# Mutating a minibinder against a DUF4031 protein

A tryptophan on a strand, flanked by a leucine and a proline, marked the binding site on the target, a DUF4031 domain-containing protein from Micrococcales. Nearby helices added a row of arginines. All binding outcomes described here, like the structures behind them, came from computation, and none was measured.

Target sequence: MTVLLDPPLWPRHGRVWGHLVSDSTLDELHALADRAGIPRRAFDLDHYDVPAERYDDLVALGAQLVDSRELVRRLRASGLRVTARDRRAGRRAGPGTGPGTTNGGRLP

Starting minibinder, 92 residues: DLSDEVDYLKDMLFEYYPELSDAEVGRLTVAIERIFVDDDAGRVSPAARRAVESLLRRFFSEVIRENARLGNRAGARRARARYARFLRRLRQ

Backbone model:
Amino acid sequence: MTVLLDPPLWPRHGRVWGHLVSDSTLDELHALADRAGIPRRAFDLDHYDVPAERYDDLVALGAQLVDSRELVRRLRASGLRVTARDRRAGRRAGPGTGPGTTNGGRLP
Amino acid sequence: DLSDEVDYLKDMLFEYYPELSDAEVGRLTVAIERIFVDDDAGRVSPAARRAVESLLRRFFSEVIRENARLGNRAGARRARARYARFLRRLRQ
Repeated sequence: MTVLLDPPLWPRHGRVWGHLVSDSTLDELHALADRAGIPRRAFDLDHYDVPAERYDDLVALGAQLVDSRELVRRLRASGLRVTARDRRAGRRAGPGTGPGTTNGGRLP
Repeated sequence: DLSDEVDYLKDMLFEYYPELSDAEVGRLTVAIERIFVDDDAGRVSPAARRAVESLLRRFFSEVIRENARLGNRAGARRARARYARFLRRLRQ
């Protein structure tokens, strides 16, 4: 019933990114993303990765800005949530389109 | 209760560091859940606790720095506040 957006936080490719999700259905999510012109390659199982520059357009189309905790809570309640564990098991940790590593830094 | 926020954190950490092996992800997932979600933090070794703290510090330092460089001061403040919450929990 509502498409949600959390504040942009995740730096990648010289931009800051946030997450666009639905608290109801993937069809609702895809419909709003299509109207906003967000490419399907930005979709990752339960969300789109969206750059900060697109936020005003998304809110004007009806996305509701909420904090990240609220976004995850409502996404989980919808049944659409794919956990990090399930995501990696299904994808094998390949390159993603969302927030990611722009630097090949190693862990200490 | 940080359980929803911890799920989000795990997603971001493991996408941000794709070079982590599946074994490392598994060990870190167990430790993170025991420390932040379960009342089972006593079953986390000092080494695993230090590994979680080191990973969080690196991750949040990078996120805070890059948000500031890109002019997203609100994002840097939010990341700083989130990091402080995780550190408080880690040190209990």

Each step mutated the reference, meaning the best binder up to that point, and was judged against it.

## Step 1: E to G at position 15, R to S at position 58

In the binder's first helix, E15 lay near the like-charged target D44, while R58 in helix 3 had no lasting contact. The predicted effect of changing them to glycine and serine was negative, so the starting design remained the reference. The variant could not be placed reliably on the target. Glycine may have weakened the helix enough to outweigh any relief from repulsion.

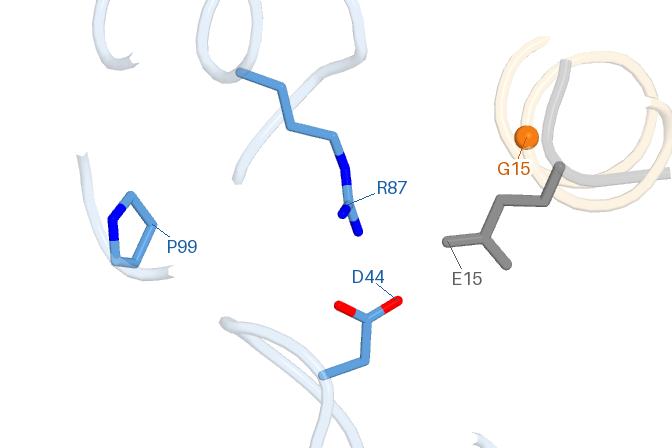
E to G at position 15, with the old side chain gray, the new residue orange, and target D44, R87 and P99 blue. Each close-up shows one of several predicted models, with close polar atoms joined by dashes; some don't hold up in repeat predictions, and the text doesn't count them.

## Step 2: D to H at position 11, M to F at position 12

Binder D11, in helix 1, formed a salt bridge with target R81 and a hydrogen bond to the backbone of target A84. Its neighbor M12 rested against target W10 and H19. Histidine and phenylalanine here were disfavored by the calculation and dropped. No dependable binding geometry emerged, perhaps because a charge pair was lost or the two rings fitted poorly.

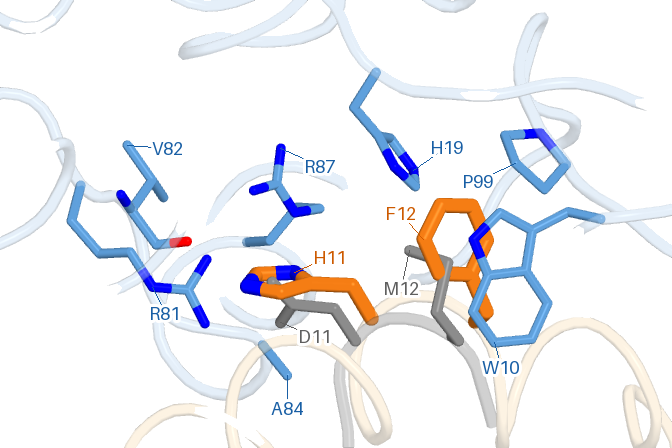
D to H at position 11 and M to F at position 12, overlaid on the earlier pose near target W10, H19, R81 and A84.

## Step 3: M to R at position 12, V to L at position 63

Binder M12, against target W10 and H19, became arginine. V63 in helix 3, which covered target L9, W10 and P11, became leucine. The result was a predicted gain, and both mutations entered the reference.

Both new side chains kept the old contacts, and binder R12 added a hydrogen bond to target H19, although the binder lost two polar links to target R88. Arginine probably suited this spot because its long stem could pack like methionine while its tip bonded. The larger leucine may also have contributed.

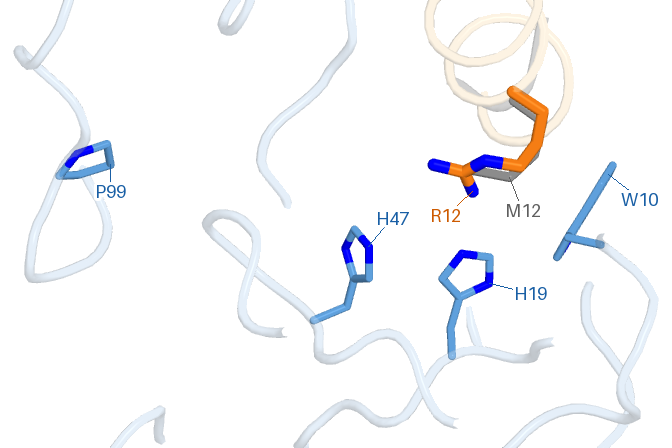
M to R at position 12, with target W10, H19 and H47.

## Step 4: D to Y at position 7, G to Q at position 75

Binder D7 in helix 1 paired with both R76 and R81 of the target, and G75 in helix 4 grazed target L9. Tyrosine and glutamine brought a large predicted loss and were discarded. The binder's placement became uncertain, plausibly because two arginines had lost an acidic partner, though glutamine may also have crowded the strand.

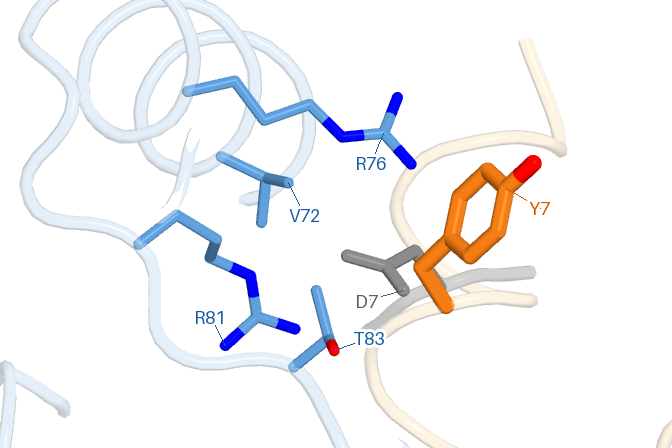
D to Y at position 7, superimposed on the earlier pose beside target V72, R76 and R81.

## Step 5: D to V at position 11, R to G at position 78

Binder D11 held target R81 and the A84 backbone, while R78 in helix 4 leaned on target P7. Substituting valine and glycine was predicted to be strongly deleterious, and the reference stood. No trustworthy complex was obtained. Valine could not form a salt bridge and glycine offered no side chain for packing, so either could have been responsible.

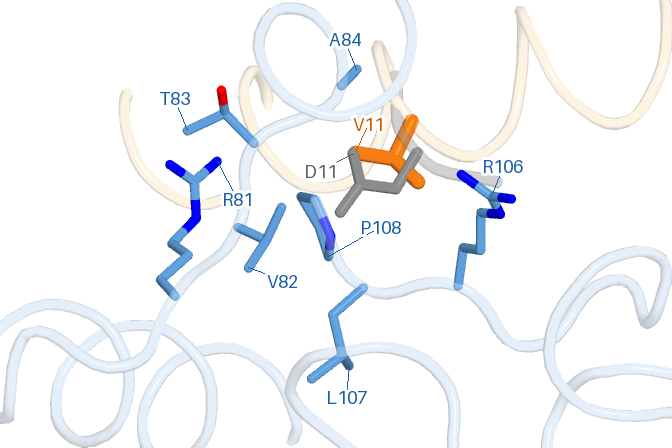
D to V at position 11, with target R81, T83 and A84.

## Step 6: Y to A at position 8, F to P at position 59

Binder Y8 in helix 1 hydrogen-bonded to target D6, W10 and H19 and lay against target V72. F59 in helix 3 also met target W10. Exchanging these rings for alanine and proline was expected to hurt, and neither mutation was kept.

Binder A8 touched only target P108, P59 made no lasting contact, and binder R12 lost its hold on target H19. The likely costs were less aromatic packing around the tryptophan, missing hydrogen bonds and a proline straining the helix.

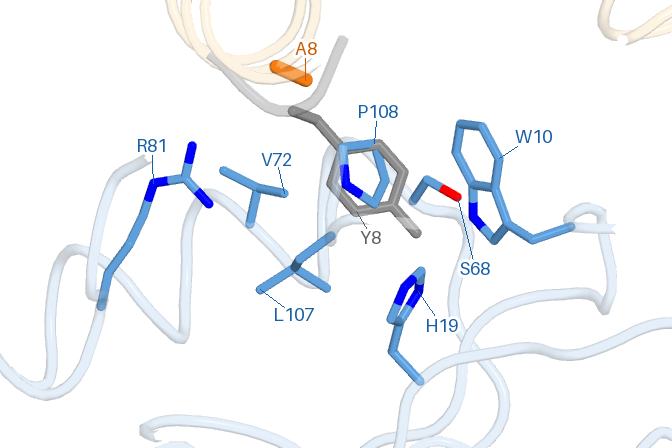
Y to A at position 8, with target W10, H19, V72 and P108.

## Step 7: E to I at position 66, N to D at position 67

On binder helix 3, E66 sat against target P11, and N67 hydrogen-bonded to the backbone of target L9. The calculation strongly disfavored isoleucine and aspartate, leaving the reference unchanged. The new contacts could not be trusted, but aspartate lacks the donor group of asparagine and may have been unable to satisfy that backbone.

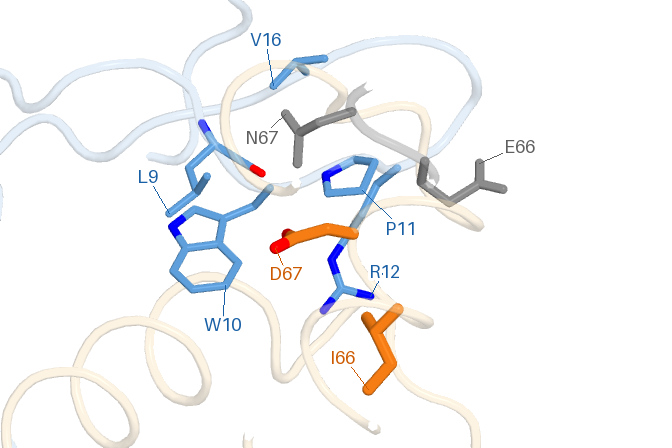
E to I at position 66 and N to D at position 67, overlaid on the earlier pose near target L9, W10 and P11.

## Step 8: D to R at position 11, L to V at position 70

Binder D11, the partner of target R81, became arginine. L70 in helix 3, which touched target P11, G14 and V16, became valine. The predicted effect was sharply negative, and the pair was rejected. No clear bound arrangement appeared. Charge reversal probably repelled target R81, and valine may have fallen short of leucine's reach.

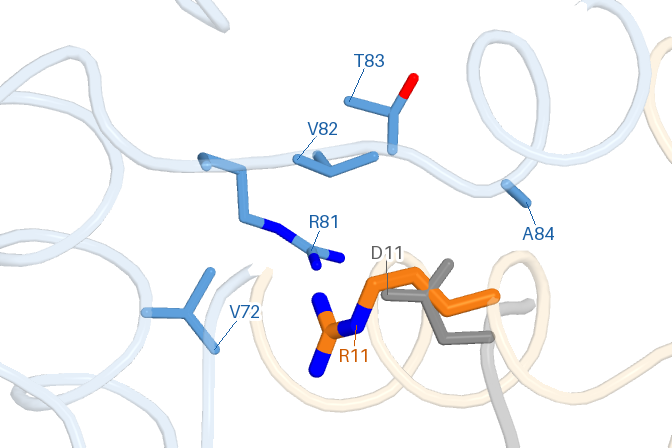
D to R at position 11, set on the earlier pose beside target R81, T83 and A84.

## Step 9: E to L at position 15, A to L at position 79

Binder E15 still lay near target D44, and A79 in helix 4 brushed target L9. Leucine at both positions gave a predicted loss and was not carried forward.

Binder L15 only skimmed target G105. L79 settled against target L9, but binder L63 and N67 lost their packing there, suggesting that the added bulk displaced existing contacts.

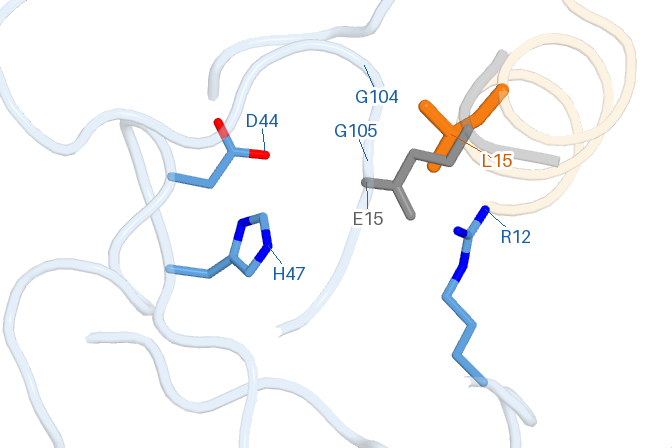
E to L at position 15, with target D44, G104 and G105.

## Step 10: Y to R at position 16, G to D at position 42

Binder Y16 in helix 1 hydrogen-bonded to the backbone of target P11, whereas G42, in a loop, had no regular partner. Arginine and aspartate were predicted to be roughly neutral, so the reference was retained.

Neither new residue engaged the target consistently, and the hydrogen bond from binder R12 to target H19 disappeared. The contacts did not explain why these losses cost so little.

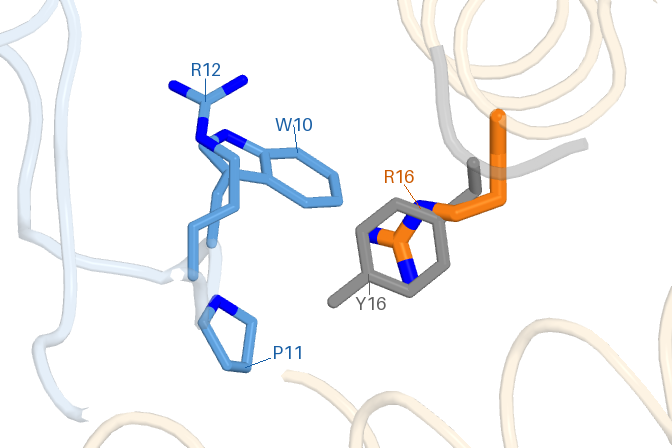
Y to R at position 16, with target W10, P11 and R12.

## Step 11: G to R at position 75, R to M at position 82

In binder helix 4, G75 lightly touched target L9, and R82 grazed target L9 and S68. Arginine at 75 with methionine at 82 was expected to hurt badly and was set aside. The variant found no convincing position on the target. A long side chain may not have fitted where glycine had been.

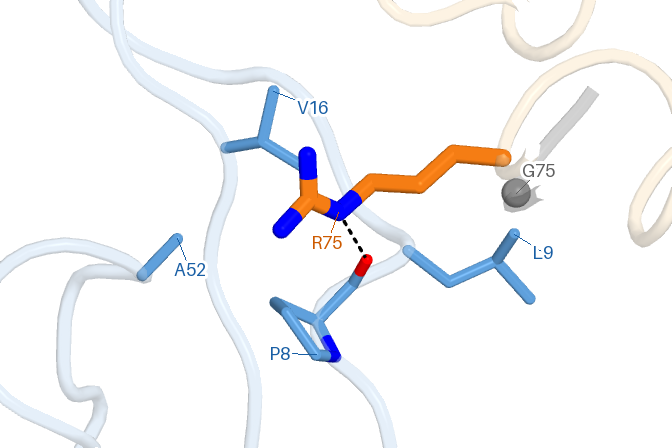
G to R at position 75, with target P8, L9 and V16.

## Step 12: R to D at position 43, L to A at position 70

Binder R43, in a loop, had no stable target contact, while L70 covered target P11, G14 and V16. A large predicted loss followed their change to aspartate and alanine, and the reference stayed. The binding geometry was unresolved. As in step 8, shortening residue 70 may have removed useful packing, though the loop's charge reversal could also have mattered.

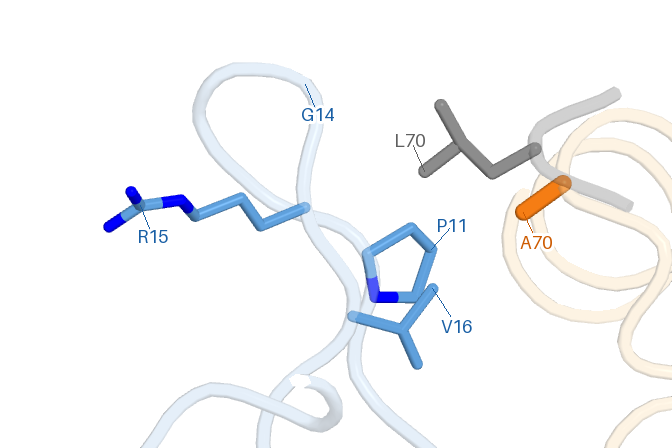
L to A at position 70, with target P11, G14, R15 and V16.

## Step 13: E to D at position 5, K to L at position 10

In binder helix 1, E5 rested against target R69, and K10 just reached target A84. Aspartate and leucine were favored by the calculation, and this variant became the reference.

Binder D5 formed a salt bridge with target R69, while L10 had no persistent contact. Elsewhere, binder Y8 gained a hydrogen bond to target S68, and binder R12 a salt bridge with target D49. The shorter acid may have aligned better with the arginine, although leucine could have helped by stabilizing the helix.

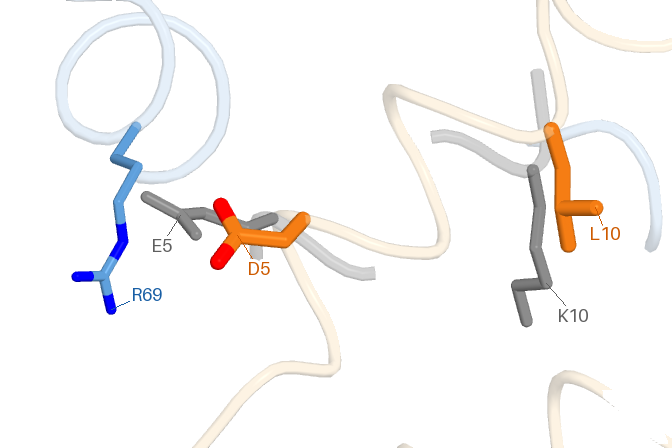
E to D at position 5 and K to L at position 10, with target R69.

## Step 14: R to A at position 57, R to M at position 82

Binder R57 in helix 3 lacked a steady partner, and R82 made only glancing contact with target L9 and S68. Alanine and methionine were predicted to be beneficial, and both joined the reference.

A57 remained unengaged and M82 brushed target L9, while binder Y16 gained packing against target W10. Removing two positive charges perhaps eased the approach to an arginine-rich surface. Since M82 was tolerated here, the loss in step 11 more likely came from arginine at 75.

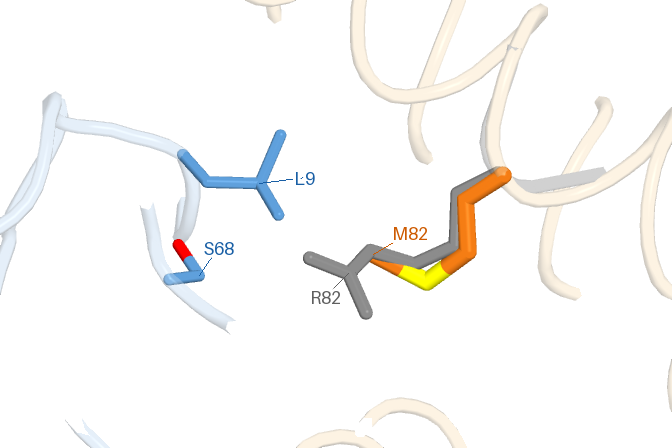
R to M at position 82, with target L9 and S68.

## Step 15: E to F at position 15, L to K at position 63

Although near target D44, binder E15 now also touched target G104 and hydrogen-bonded to the G105 backbone. Binder L63 lay on target L9 and P11. Phenylalanine and lysine had a strongly negative predicted effect and were dropped. No reliable complex emerged. Lysine probably put a charge against a nonpolar patch, and phenylalanine could not replace the side-chain hydrogen bond.

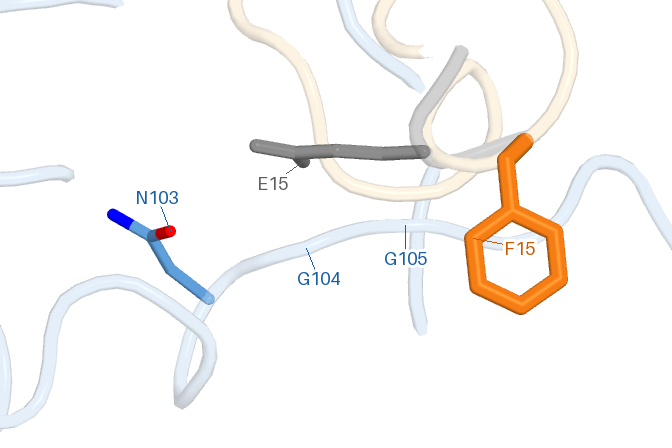
E to F at position 15, overlaid on the earlier pose near target N103, G104 and G105.

## Step 16: D to L at position 11, A to E at position 79

Binder D11 by now bridged target R81 and R87, and A79 skimmed target L9. Leucine and glutamate were heavily disfavored by the calculation, so the reference held.

Binder L11 nestled against target H19, V72 and R81, while E79 grazed target L9 and P11. The new packing apparently could not repay the lost salt bridges, and an acid beside nonpolar residues may have added to the cost.

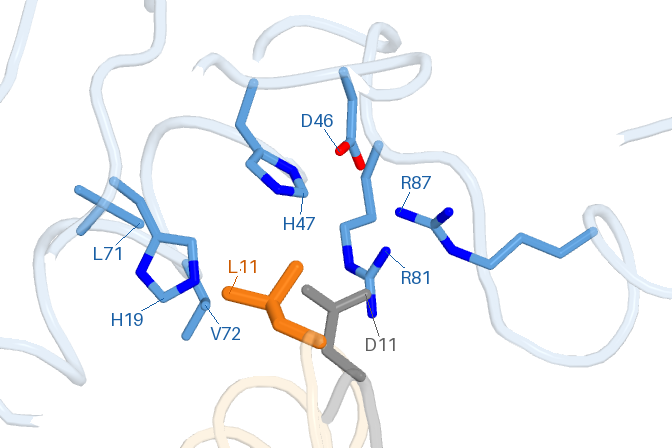
D to L at position 11, with target H19, V72, R81 and R87.

## Step 17: E to W at position 33, A to K at position 79

Binder E33 in helix 2 formed a salt bridge with target R85, and A79 sat at the edge of target L9. Tryptophan and lysine produced a large predicted loss and were not adopted. The binder could not be positioned with confidence. Losing the charge pair may have hurt, as may enlarging residue 79, which leucine and glutamate had also done.

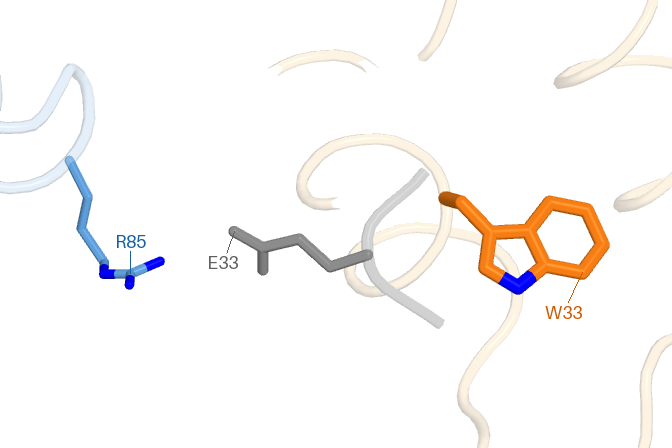
E to W at position 33, superimposed on the earlier pose beside target R85.

## Step 18: D to T at position 7, R to T at position 12

Binder D7 paired with target R76 and R81. Binder R12 lay on target W10, hydrogen-bonded to target H19 and H47, and paired with target D49. Threonine at both positions was expected to hurt, and the reference was kept.

Binder T7 hydrogen-bonded to target R76 and touched target V72 and R81, while T12 retained only target W10. These small neutral side chains probably could not make up for the missing salt bridges.

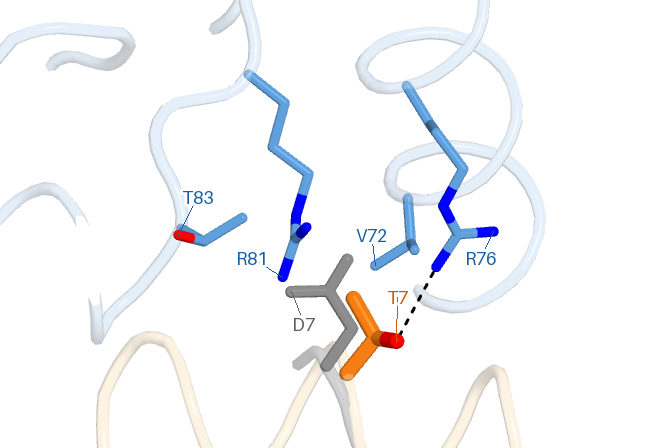
D to T at position 7, with target V72, R76 and R81.

## The final design

The best design was the reference from step 14, a large predicted gain over the start, with a confidently modelled interface. It carried E to D at position 5, K to L at 10, M to R at 12, R to A at 57, V to L at 63 and R to M at 82.

Final sequence: DLSDDVDYLLDRLFEYYPELSDAEVGRLTVAIERIFVDDDAGRVSPAARRAVESLLARFFSELIRENARLGNRAGARRARAMYARFLRRLRQ

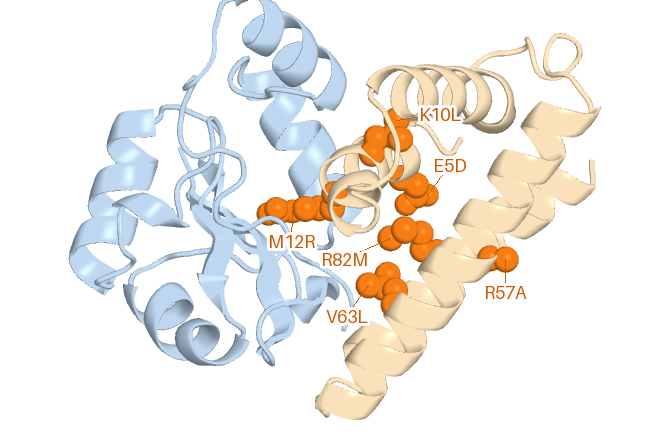
The final complex, with the target pale blue, the binder pale orange and the side chains that differ from the start as orange spheres.

## What this target wanted from a binder

The predictions favored acids facing the target's arginines: binder D4, D5, D7 and D11 toward target R69, R76, R81 and R87, and binder E33 toward target R85. Around target W10, they favored aromatic rings at binder positions 8 and 59, with an arginine at 12 long enough to reach target H19, H47 and D49. Along the target stretch from L9 to V16, the preferred binder offered leucines at 63 and 70 and a backbone-bonding asparagine at 67. Shedding peripheral positive charges at 10, 57 and 82 accompanied predicted gains.

The calculations argued against replacing binder D11 or E15, despite the latter's acidic neighbor, and against shortening L70, charging position 63 or enlarging G75 and A79. Because the mutations came in pairs, each single-position preference remained an inference, best supported at D11, where every replacement accompanied a predicted loss.